# Reshaping a minibinder for a Dictyobacter bL12 domain protein

The target is a Dictyobacter protein containing a C-terminal domain of the large ribosomal subunit protein bL12, and the sequence used may be only part of it: MHIFGGFKNRSQQWEPEKPSFTSLQEEIVWDLTYKGKIFAIKTYRVRTGVGLREAKQAVESIERELKAAANPYMDTDKLQSMVQAGQKLQAIKYYREMTGVGLKEAKEAVDWLGASLCNR

The starting design is a 69-residue minibinder: SRAEARLDLLKTILKVFKRREAHLKANYPRSGMSRPMFDLKAAEARRIIKRARRFIREAEREVARARAQ

Predicted complex (target, then binder):
Amino acid sequence: MHIFGGFKNRSQQWEPEKPSFTSLQEEIVWDLTYKGKIFAIKTYRVRTGVGLREAKQAVESIERELKAAANPYMDTDKLQSMVQAGQKLQAIKYYREMTGVGLKEAKEAVDWLGASLCNR
Amino acid sequence: SRAEARLDLLKTILKVFKRREAHLKANYPRSGMSRPMFDLKAAEARRIIKRARRFIREAEREVARARAQ
């Protein structure tokens, strides 16, 4: 059950409310970041009126540059999976590689995540 | 031009991820997100911002070369 606002909204989150966009390109980058490729293609079609093939090609061009900038190694679900599987050392290494923090900070983060998942 | 379009796209990517970092920071206390997950997502945004700035500098040079022709 999704309950918006405050304490009740714990499991959902990292999408900010979608702002108003004048720029189509900015809206597509935002949609790719927060909603996914299918939503971005729909946005492109709505704003431009082009067919699916043309919209897909345009969005994929933007996505290629976004992926180059975004570094495809980041995967927060991968971190959670490693912790749930008991792969603590692998999770620590992954966290360090992705965040750039020191070993102590990464170990604390992974320990906290493991404890949090167990105490659900 | 193609070089100018790429520069514009890179600037757009930078803008979106600066907003993401700001939004993560402003909303983390009320969000229910675990501290490690917040740290990971914020670091992702910072890495993208840093890389986008590098690509923008490179693209600005490419635009300058194209305009000098």

The binder's first helix runs along target Gln25, Glu26, Val29 and Ile62 to Leu66, then reaches Trp14 and Pro16 in a target loop. Its second helix covers target residues from Ala68 to Gln80, along with Tyr95 and Trp112.

All structures and binding outcomes here are computed, and none is measured. Each mutant is made from the incumbent, the best design so far, and compared with it.

## 1. Does Phe17 to Leu make predicted binding tighter, looser or the same?

Tighter. In the binder's first helix, Phe17 rests against target Thr33 and Leu66, whereas leucine finds no steady partner. Contacts alone do not explain the gain, though a smaller hydrophobic side chain may let the helix settle more comfortably. This mutant becomes the incumbent.

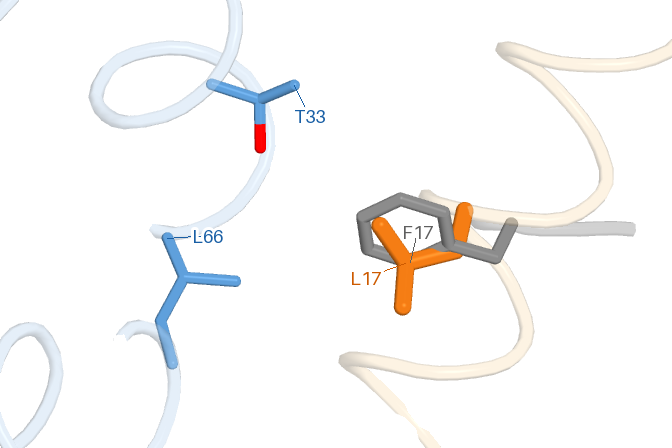
Phe17 to Leu beside target Thr33 and Leu66, with the old side chain gray, the new one orange and target residues blue. These views use one predicted model apiece and draw its polar contacts as dashes; the text follows the consensus of the predictions, so the two can differ.

## 2. Is Leu9 to Arg a stronger binder, a weaker one or no change in the model?

A far weaker binder. Leu9, early in the first helix, nestles among target Gln25, Ile62 and Glu65. With arginine, the model cannot place the binder reliably. Despite the nearby glutamate, a long, charged side chain seems unsuited to this spot.

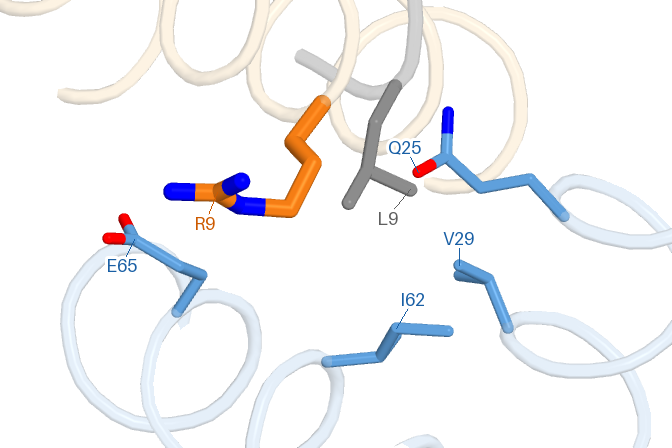
Leu9 to Arg with target Gln25, Val29, Ile62 and Glu65.

## 3. Does Asn27 to Ser with Arg35 to Pro retain, exceed or fall short of the incumbent's predicted binding?

It roughly retains it. Late in the first helix, serine leans on target Trp14 as asparagine does. At the start of the second, proline gives up only a glancing touch on target Trp112. Binder His23 gains a hydrogen bond to the target's Trp14 backbone, to no evident benefit. Neither substitution is kept.

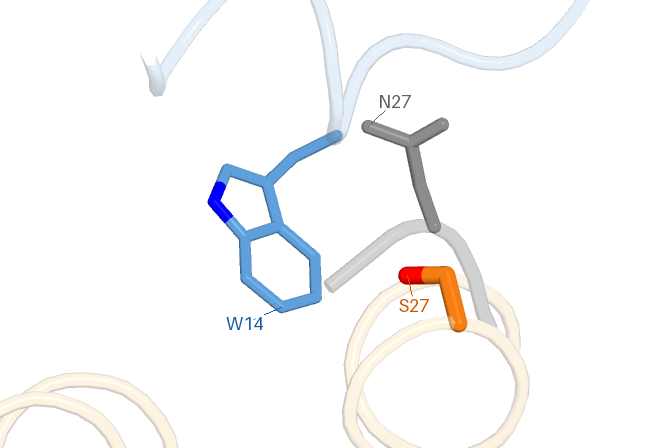
Asn27 to Ser beside target Trp14.

## 4. What is the predicted verdict on Arg30 to Asn: tighter, looser or the same?

About the same. Arg30, near the end of the first helix, only grazes target Gln12, and asparagine makes no lasting contact. This position probably contributes little, and the incumbent stays.

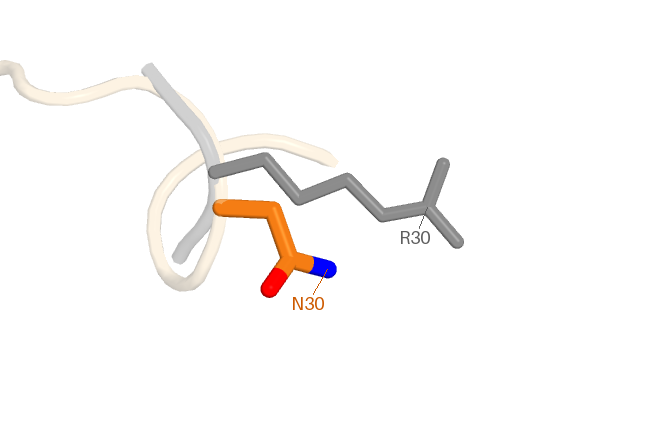
Arg30 to Asn, with the old binder laid onto the new pose and no target residue close enough to draw.

## 5. Where does the model sort Arg20 to Phe with Ser31 to Ala: stronger, weaker or unchanged?

Much weaker. Both positions are in the first helix, where Arg20 lies against target Tyr34 and Ser31 has no steady partner. The mutant has no dependable pose. A rigid ring may fit badly where flexible arginine fits, but the pairing leaves the cause uncertain.

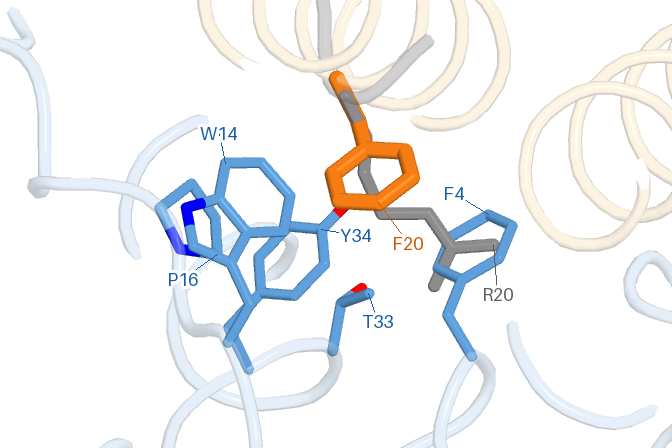
Arg20 to Phe with target Phe4, Trp14, Pro16, Thr33 and Tyr34.

## 6. Is Arg19 to Tyr with Phe55 to Glu expected to match, exceed or fall short of the incumbent's binding?

It falls far short. In the first helix, Arg19's salt bridge to target Glu26 gives way to tyrosine packing on target Pro19 and Trp30. In the second, Phe55 covers target Ala68 and Ala69, while glutamate reaches only Ala69. Losing the charge pair or putting a charge against small nonpolar residues could each be costly.

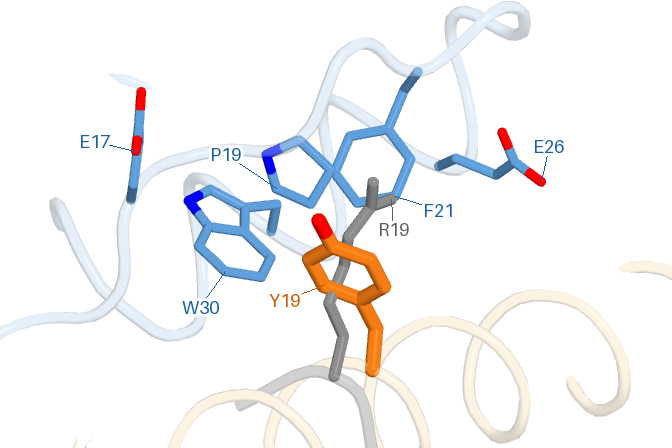
Arg19 to Tyr with target Pro19, Phe21, Glu26 and Trp30.

## 7. Does Val16 to Met with His23 to Ile tighten, loosen or preserve modelled binding?

It tightens it. Midway along the first helix, methionine keeps valine's contact with target Val29 but not Trp30. Isoleucine gives up histidine's hydrogen bond and packing with target Trp14, keeps Pro16 and picks up Trp30, plausibly a good match for a nonpolar side chain.

On the second helix, Glu44 and Arg51 gain contacts with the target loop from Asn71 to Tyr73. The credit cannot be divided here, and both substitutions enter the incumbent.

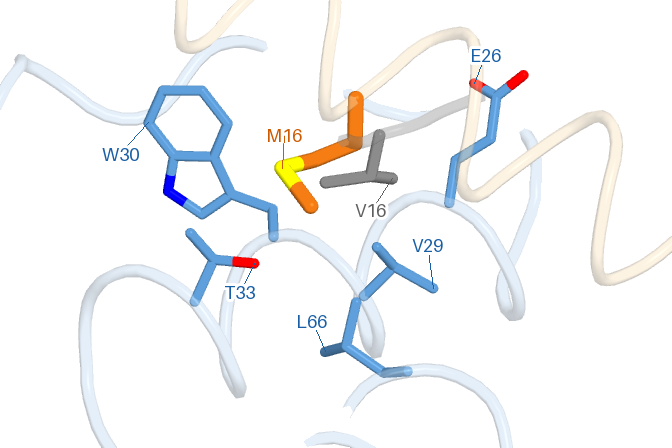
Val16 to Met with target Glu26, Val29, Trp30, Thr33 and Leu66.

## 8. Is Leu9 to Tyr predicted to be a stronger binder, a weaker one or no different?

A far weaker binder. Leucine's fit against target Gln25, Ile62 and Glu65 is lost, and no convincing complex emerges. Tyrosine is uncharged, so size or shape may be the trouble it shares with arginine.

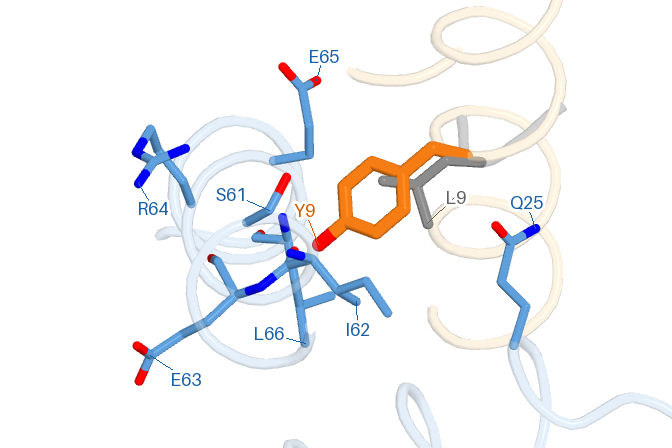
Leu9 to Tyr, laid onto the earlier design's pose, with target Gln25 and Ser61 through Leu66.

## 9. Does Ile23 to His with Ala42 to Ser keep, exceed or fall short of the incumbent's computed binding?

It falls short. The restored histidine touches target Pro16 but lacks isoleucine's contact with Trp30. Position 42, in the second helix, has no steady target contact either way. Position 23 is therefore the likelier cause, although serine could also make its helix less stable.

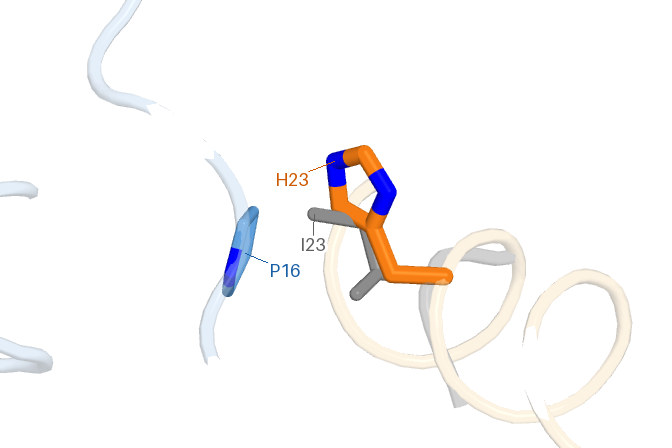
Ile23 to His beside target Pro16, with the old binder laid onto the new pose.

## 10. Tighter, looser or the same: what is predicted for Ser31 to Pro with Met37 to Phe?

About the same. In this incumbent, Ser31 touches target Trp14, and Met37 of the second helix lies on target Thr76 and Gln80. Neither replacement holds a steady contact, which suggests these contacts are dispensable. The incumbent stands.

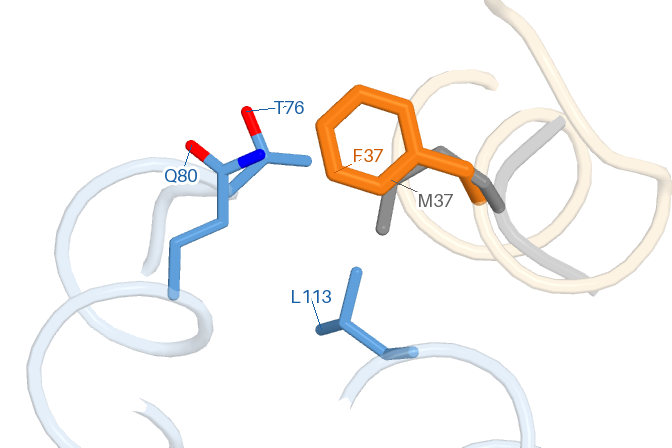
Met37 to Phe with target Thr76, Gln80 and Leu113, the old binder laid onto the new pose.

## 11. Does the model class Leu9 to Phe as stronger, weaker or unchanged?

Far weaker, with no reliable pose. Phenylalanine is hydrophobic like leucine and lacks tyrosine's hydroxyl, so polarity alone cannot explain the results here. The space among target Gln25, Ile62 and Glu65 seems to suit leucine's compact, branched shape.

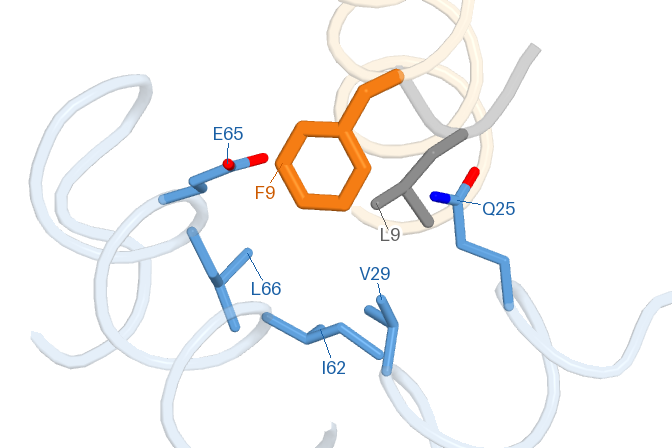
Leu9 to Phe with target Gln25, Val29, Ile62, Glu65 and Leu66.

## 12. Does Ile13 to Trp with Glu44 to Thr retain, exceed or fall short of the incumbent's predicted binding?

It falls far short. Ile13, a helical turn beyond Leu9, sits against target Glu65 and Leu66. Glu44, in the second helix, lies on target Pro72 and Tyr73 and hydrogen-bonds to the backbone of Tyr73 and Met74. The mutant cannot be placed with confidence. Tryptophan may crowd its site, threonine may be too short for the loop, or both.

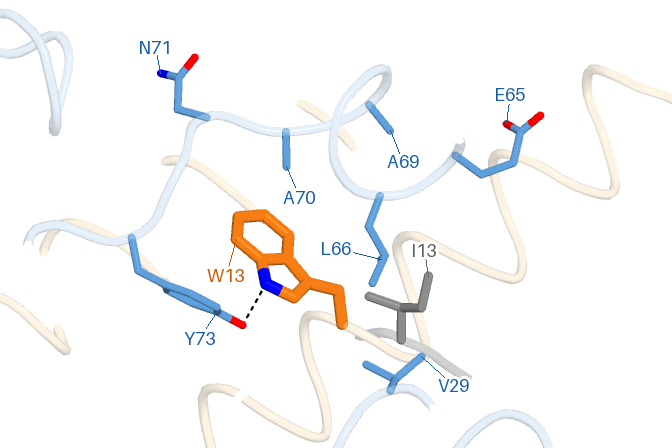
Ile13 to Trp with target Val29, Glu65, Leu66, Ala69 and Tyr73.

## 13. Is modelled binding tighter, looser or the same with Glu44 to Asp?

About the same. The shorter acid still meets target Pro72 and Tyr73 and keeps the hydrogen bond to Tyr73's backbone. Only the bond to Met74 goes, and it appears expendable. Glu44 stays in the incumbent.

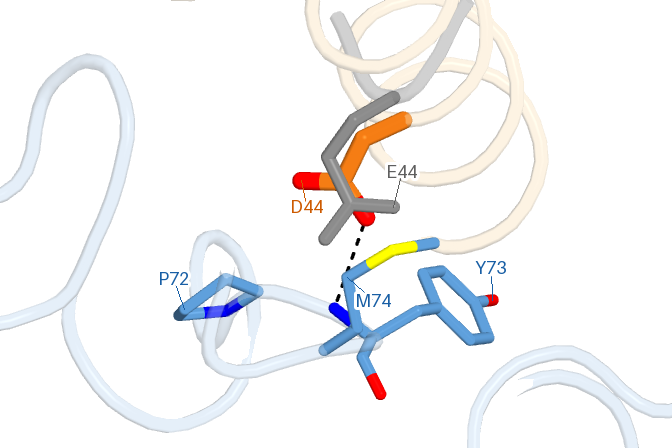
Glu44 to Asp with target Pro72, Tyr73 and Met74.

## 14. Stronger, weaker or no change: how does the model sort Ile13 to Val?

Weaker. Valine, one carbon smaller, keeps target Leu66 but loses Glu65. Across the interface, binder Arg47 and Ile48 also lose target Tyr73. Isoleucine's extra bulk probably fills space that helps seat both helices.

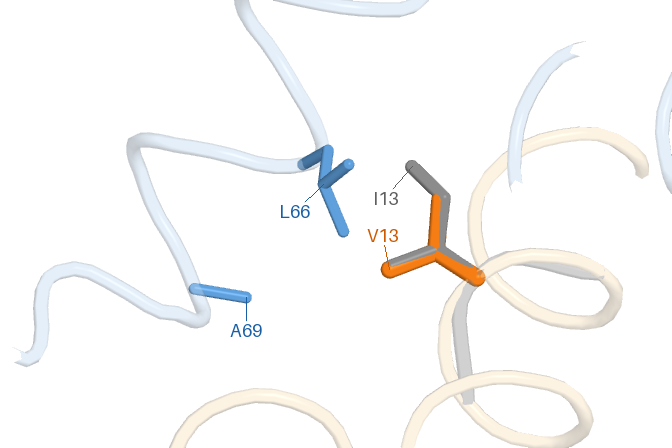
Ile13 to Val with target Leu66 and Ala69, the old binder laid onto the new pose.

## 15. Is Met16 to Val with Asp39 to Asn expected to retain, exceed or fall short of the incumbent's binding?

It falls short. Valine adds target Trp30 to methionine's Val29 contact, and Asn39 in the second helix brushes target Tyr95 and Thr99, where aspartate has no steady partner. Yet the binder shifts, and its second helix loses contacts with target Pro72, Gln80 and Leu113. Methionine may support a better overall seating, though the paired substitution prevents a firm assignment.

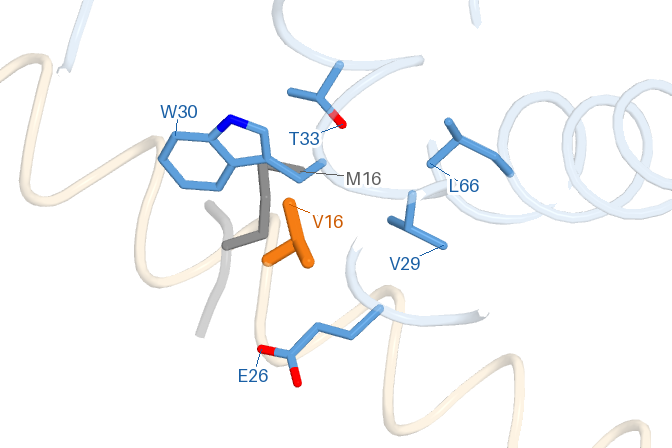
Met16 to Val with target Glu26, Val29, Trp30, Thr33 and Leu66.

## 16. Does Arg6 to Ile leave predicted binding tighter, looser or the same?

Far looser. Near the start of the first helix, Arg6 lies along target Glu65 and forms a salt bridge with it. Isoleucine is short and uncharged and hardly reaches that residue. Binder Arg47 and Ile48 lose target Tyr73 too, so the charge pair may help anchor the whole binder.

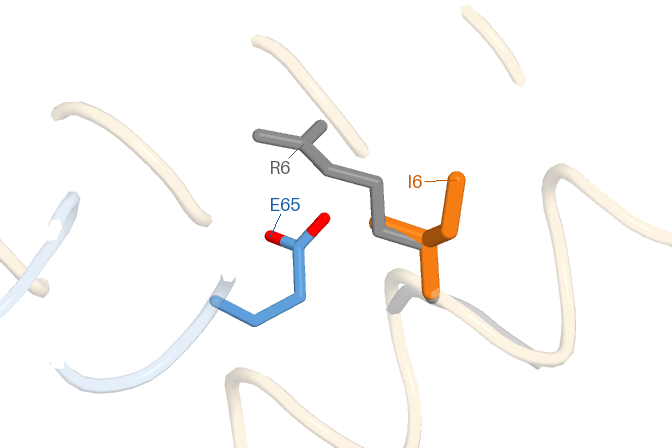
Arg6 to Ile beside target Glu65, with the old binder laid onto the new pose.

## 17. Does the model make Ile23 to Phe a stronger binder, a weaker one or no different?

A weaker binder. Phenylalanine keeps target Pro16 and adds Trp14 and Glu15, but loses Trp30. Histidine misses Trp30 as well, suggesting that spanning Pro16 and Trp30 matters more than extra contact with the loop.

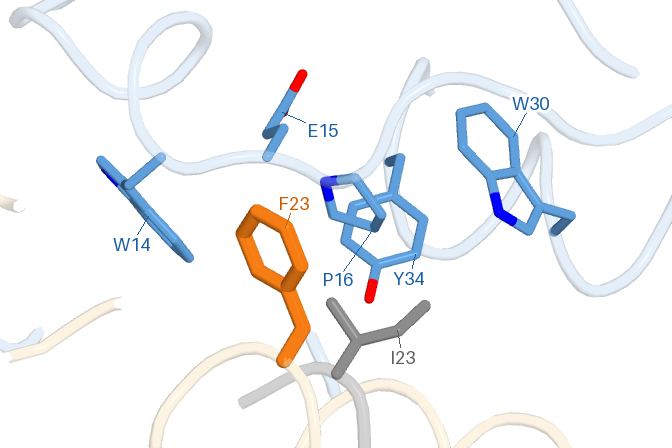
Ile23 to Phe with target Trp14, Glu15, Pro16, Trp30 and Tyr34.

## 18. Does Leu9 to Ser with Glu44 to Ala match, exceed or fall short of the incumbent's computed binding?

It falls far short, and the pose becomes unreliable. Serine is probably too small and polar to replace leucine against target Gln25, Ile62 and Glu65. Alanine cannot make glutamate's hydrogen bonds to the target's Tyr73 and Met74 backbone. Position 9's sensitivity could suffice, but either loss may contribute.

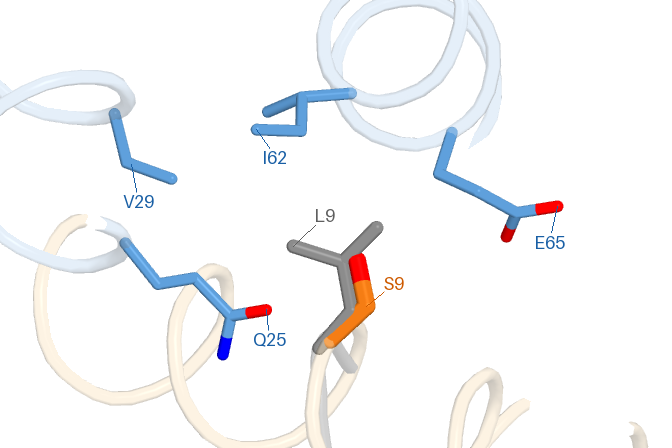
Leu9 to Ser, laid onto the earlier design's pose, with target Gln25, Val29, Ile62 and Glu65.

## 19. What is the model's verdict on Ser31 to Val: tighter, looser or the same?

About the same, so the incumbent stays. Valine keeps target Trp14 and adds Phe4 without a clear gain. Position 31's tolerance of valine and proline points to Arg20 to Phe as the likelier problem in mutant 5.

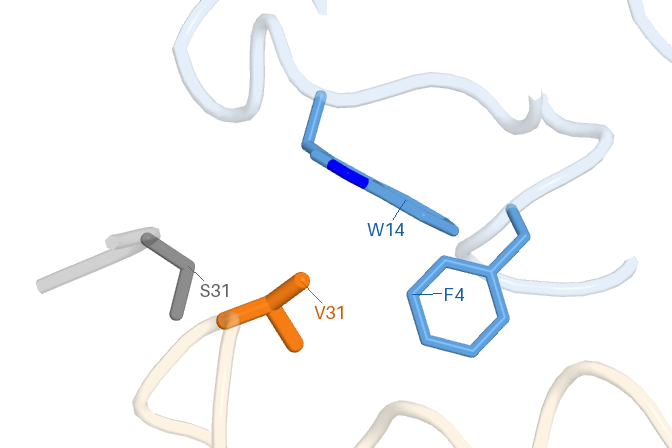
Ser31 to Val with target Phe4 and Trp14.

## Which design comes out best?

Mutant 7 does, carrying Val16 to Met, Phe17 to Leu and His23 to Ile. It is predicted to bind far better than the starting design, with a confidently modelled interface in which Leu17 now touches target Ala70.

Its sequence is: SRAEARLDLLKTILKMLKRREAILKANYPRSGMSRPMFDLKAAEARRIIKRARRFIREAEREVARARAQ

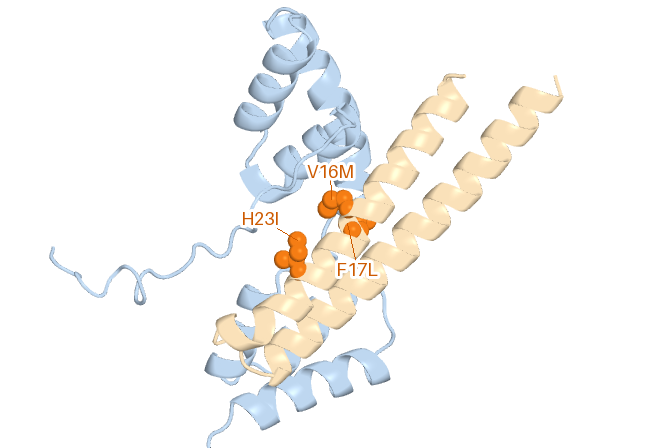
The final complex, with the target pale blue, the binder pale orange and side chains that differ from the start as orange spheres.

## What does this target want from a binder?

The predictions favor a closely fitted first helix. Arg6 supplies a positive charge for target Glu65, Leu9 fits against target Gln25 and Ile62, and Ile13 covers target Glu65 and Leu66. Farther along, they favor leucine over phenylalanine at 17 and isoleucine at 23, spanning target Pro16 and Trp30. Methionine at 16 is favored too, though it is never tested alone.

On the second helix, either acid at 44 can hydrogen-bond to the target's Tyr73 backbone. Arg47, Ile48 and Arg51 also gather on Tyr73, but are untested. Positions 27, 30, 31, 35 and 37 tolerate the substitutions in mutants 3, 4, 10 and 19.

The models argue against replacing Leu9, removing Arg6's charge, shrinking Ile13 or putting a ring at 23. Paired substitutions also cast doubt on aromatics at 13, 19 and 20, on a charge in place of Phe55, and on losing the acid at 44.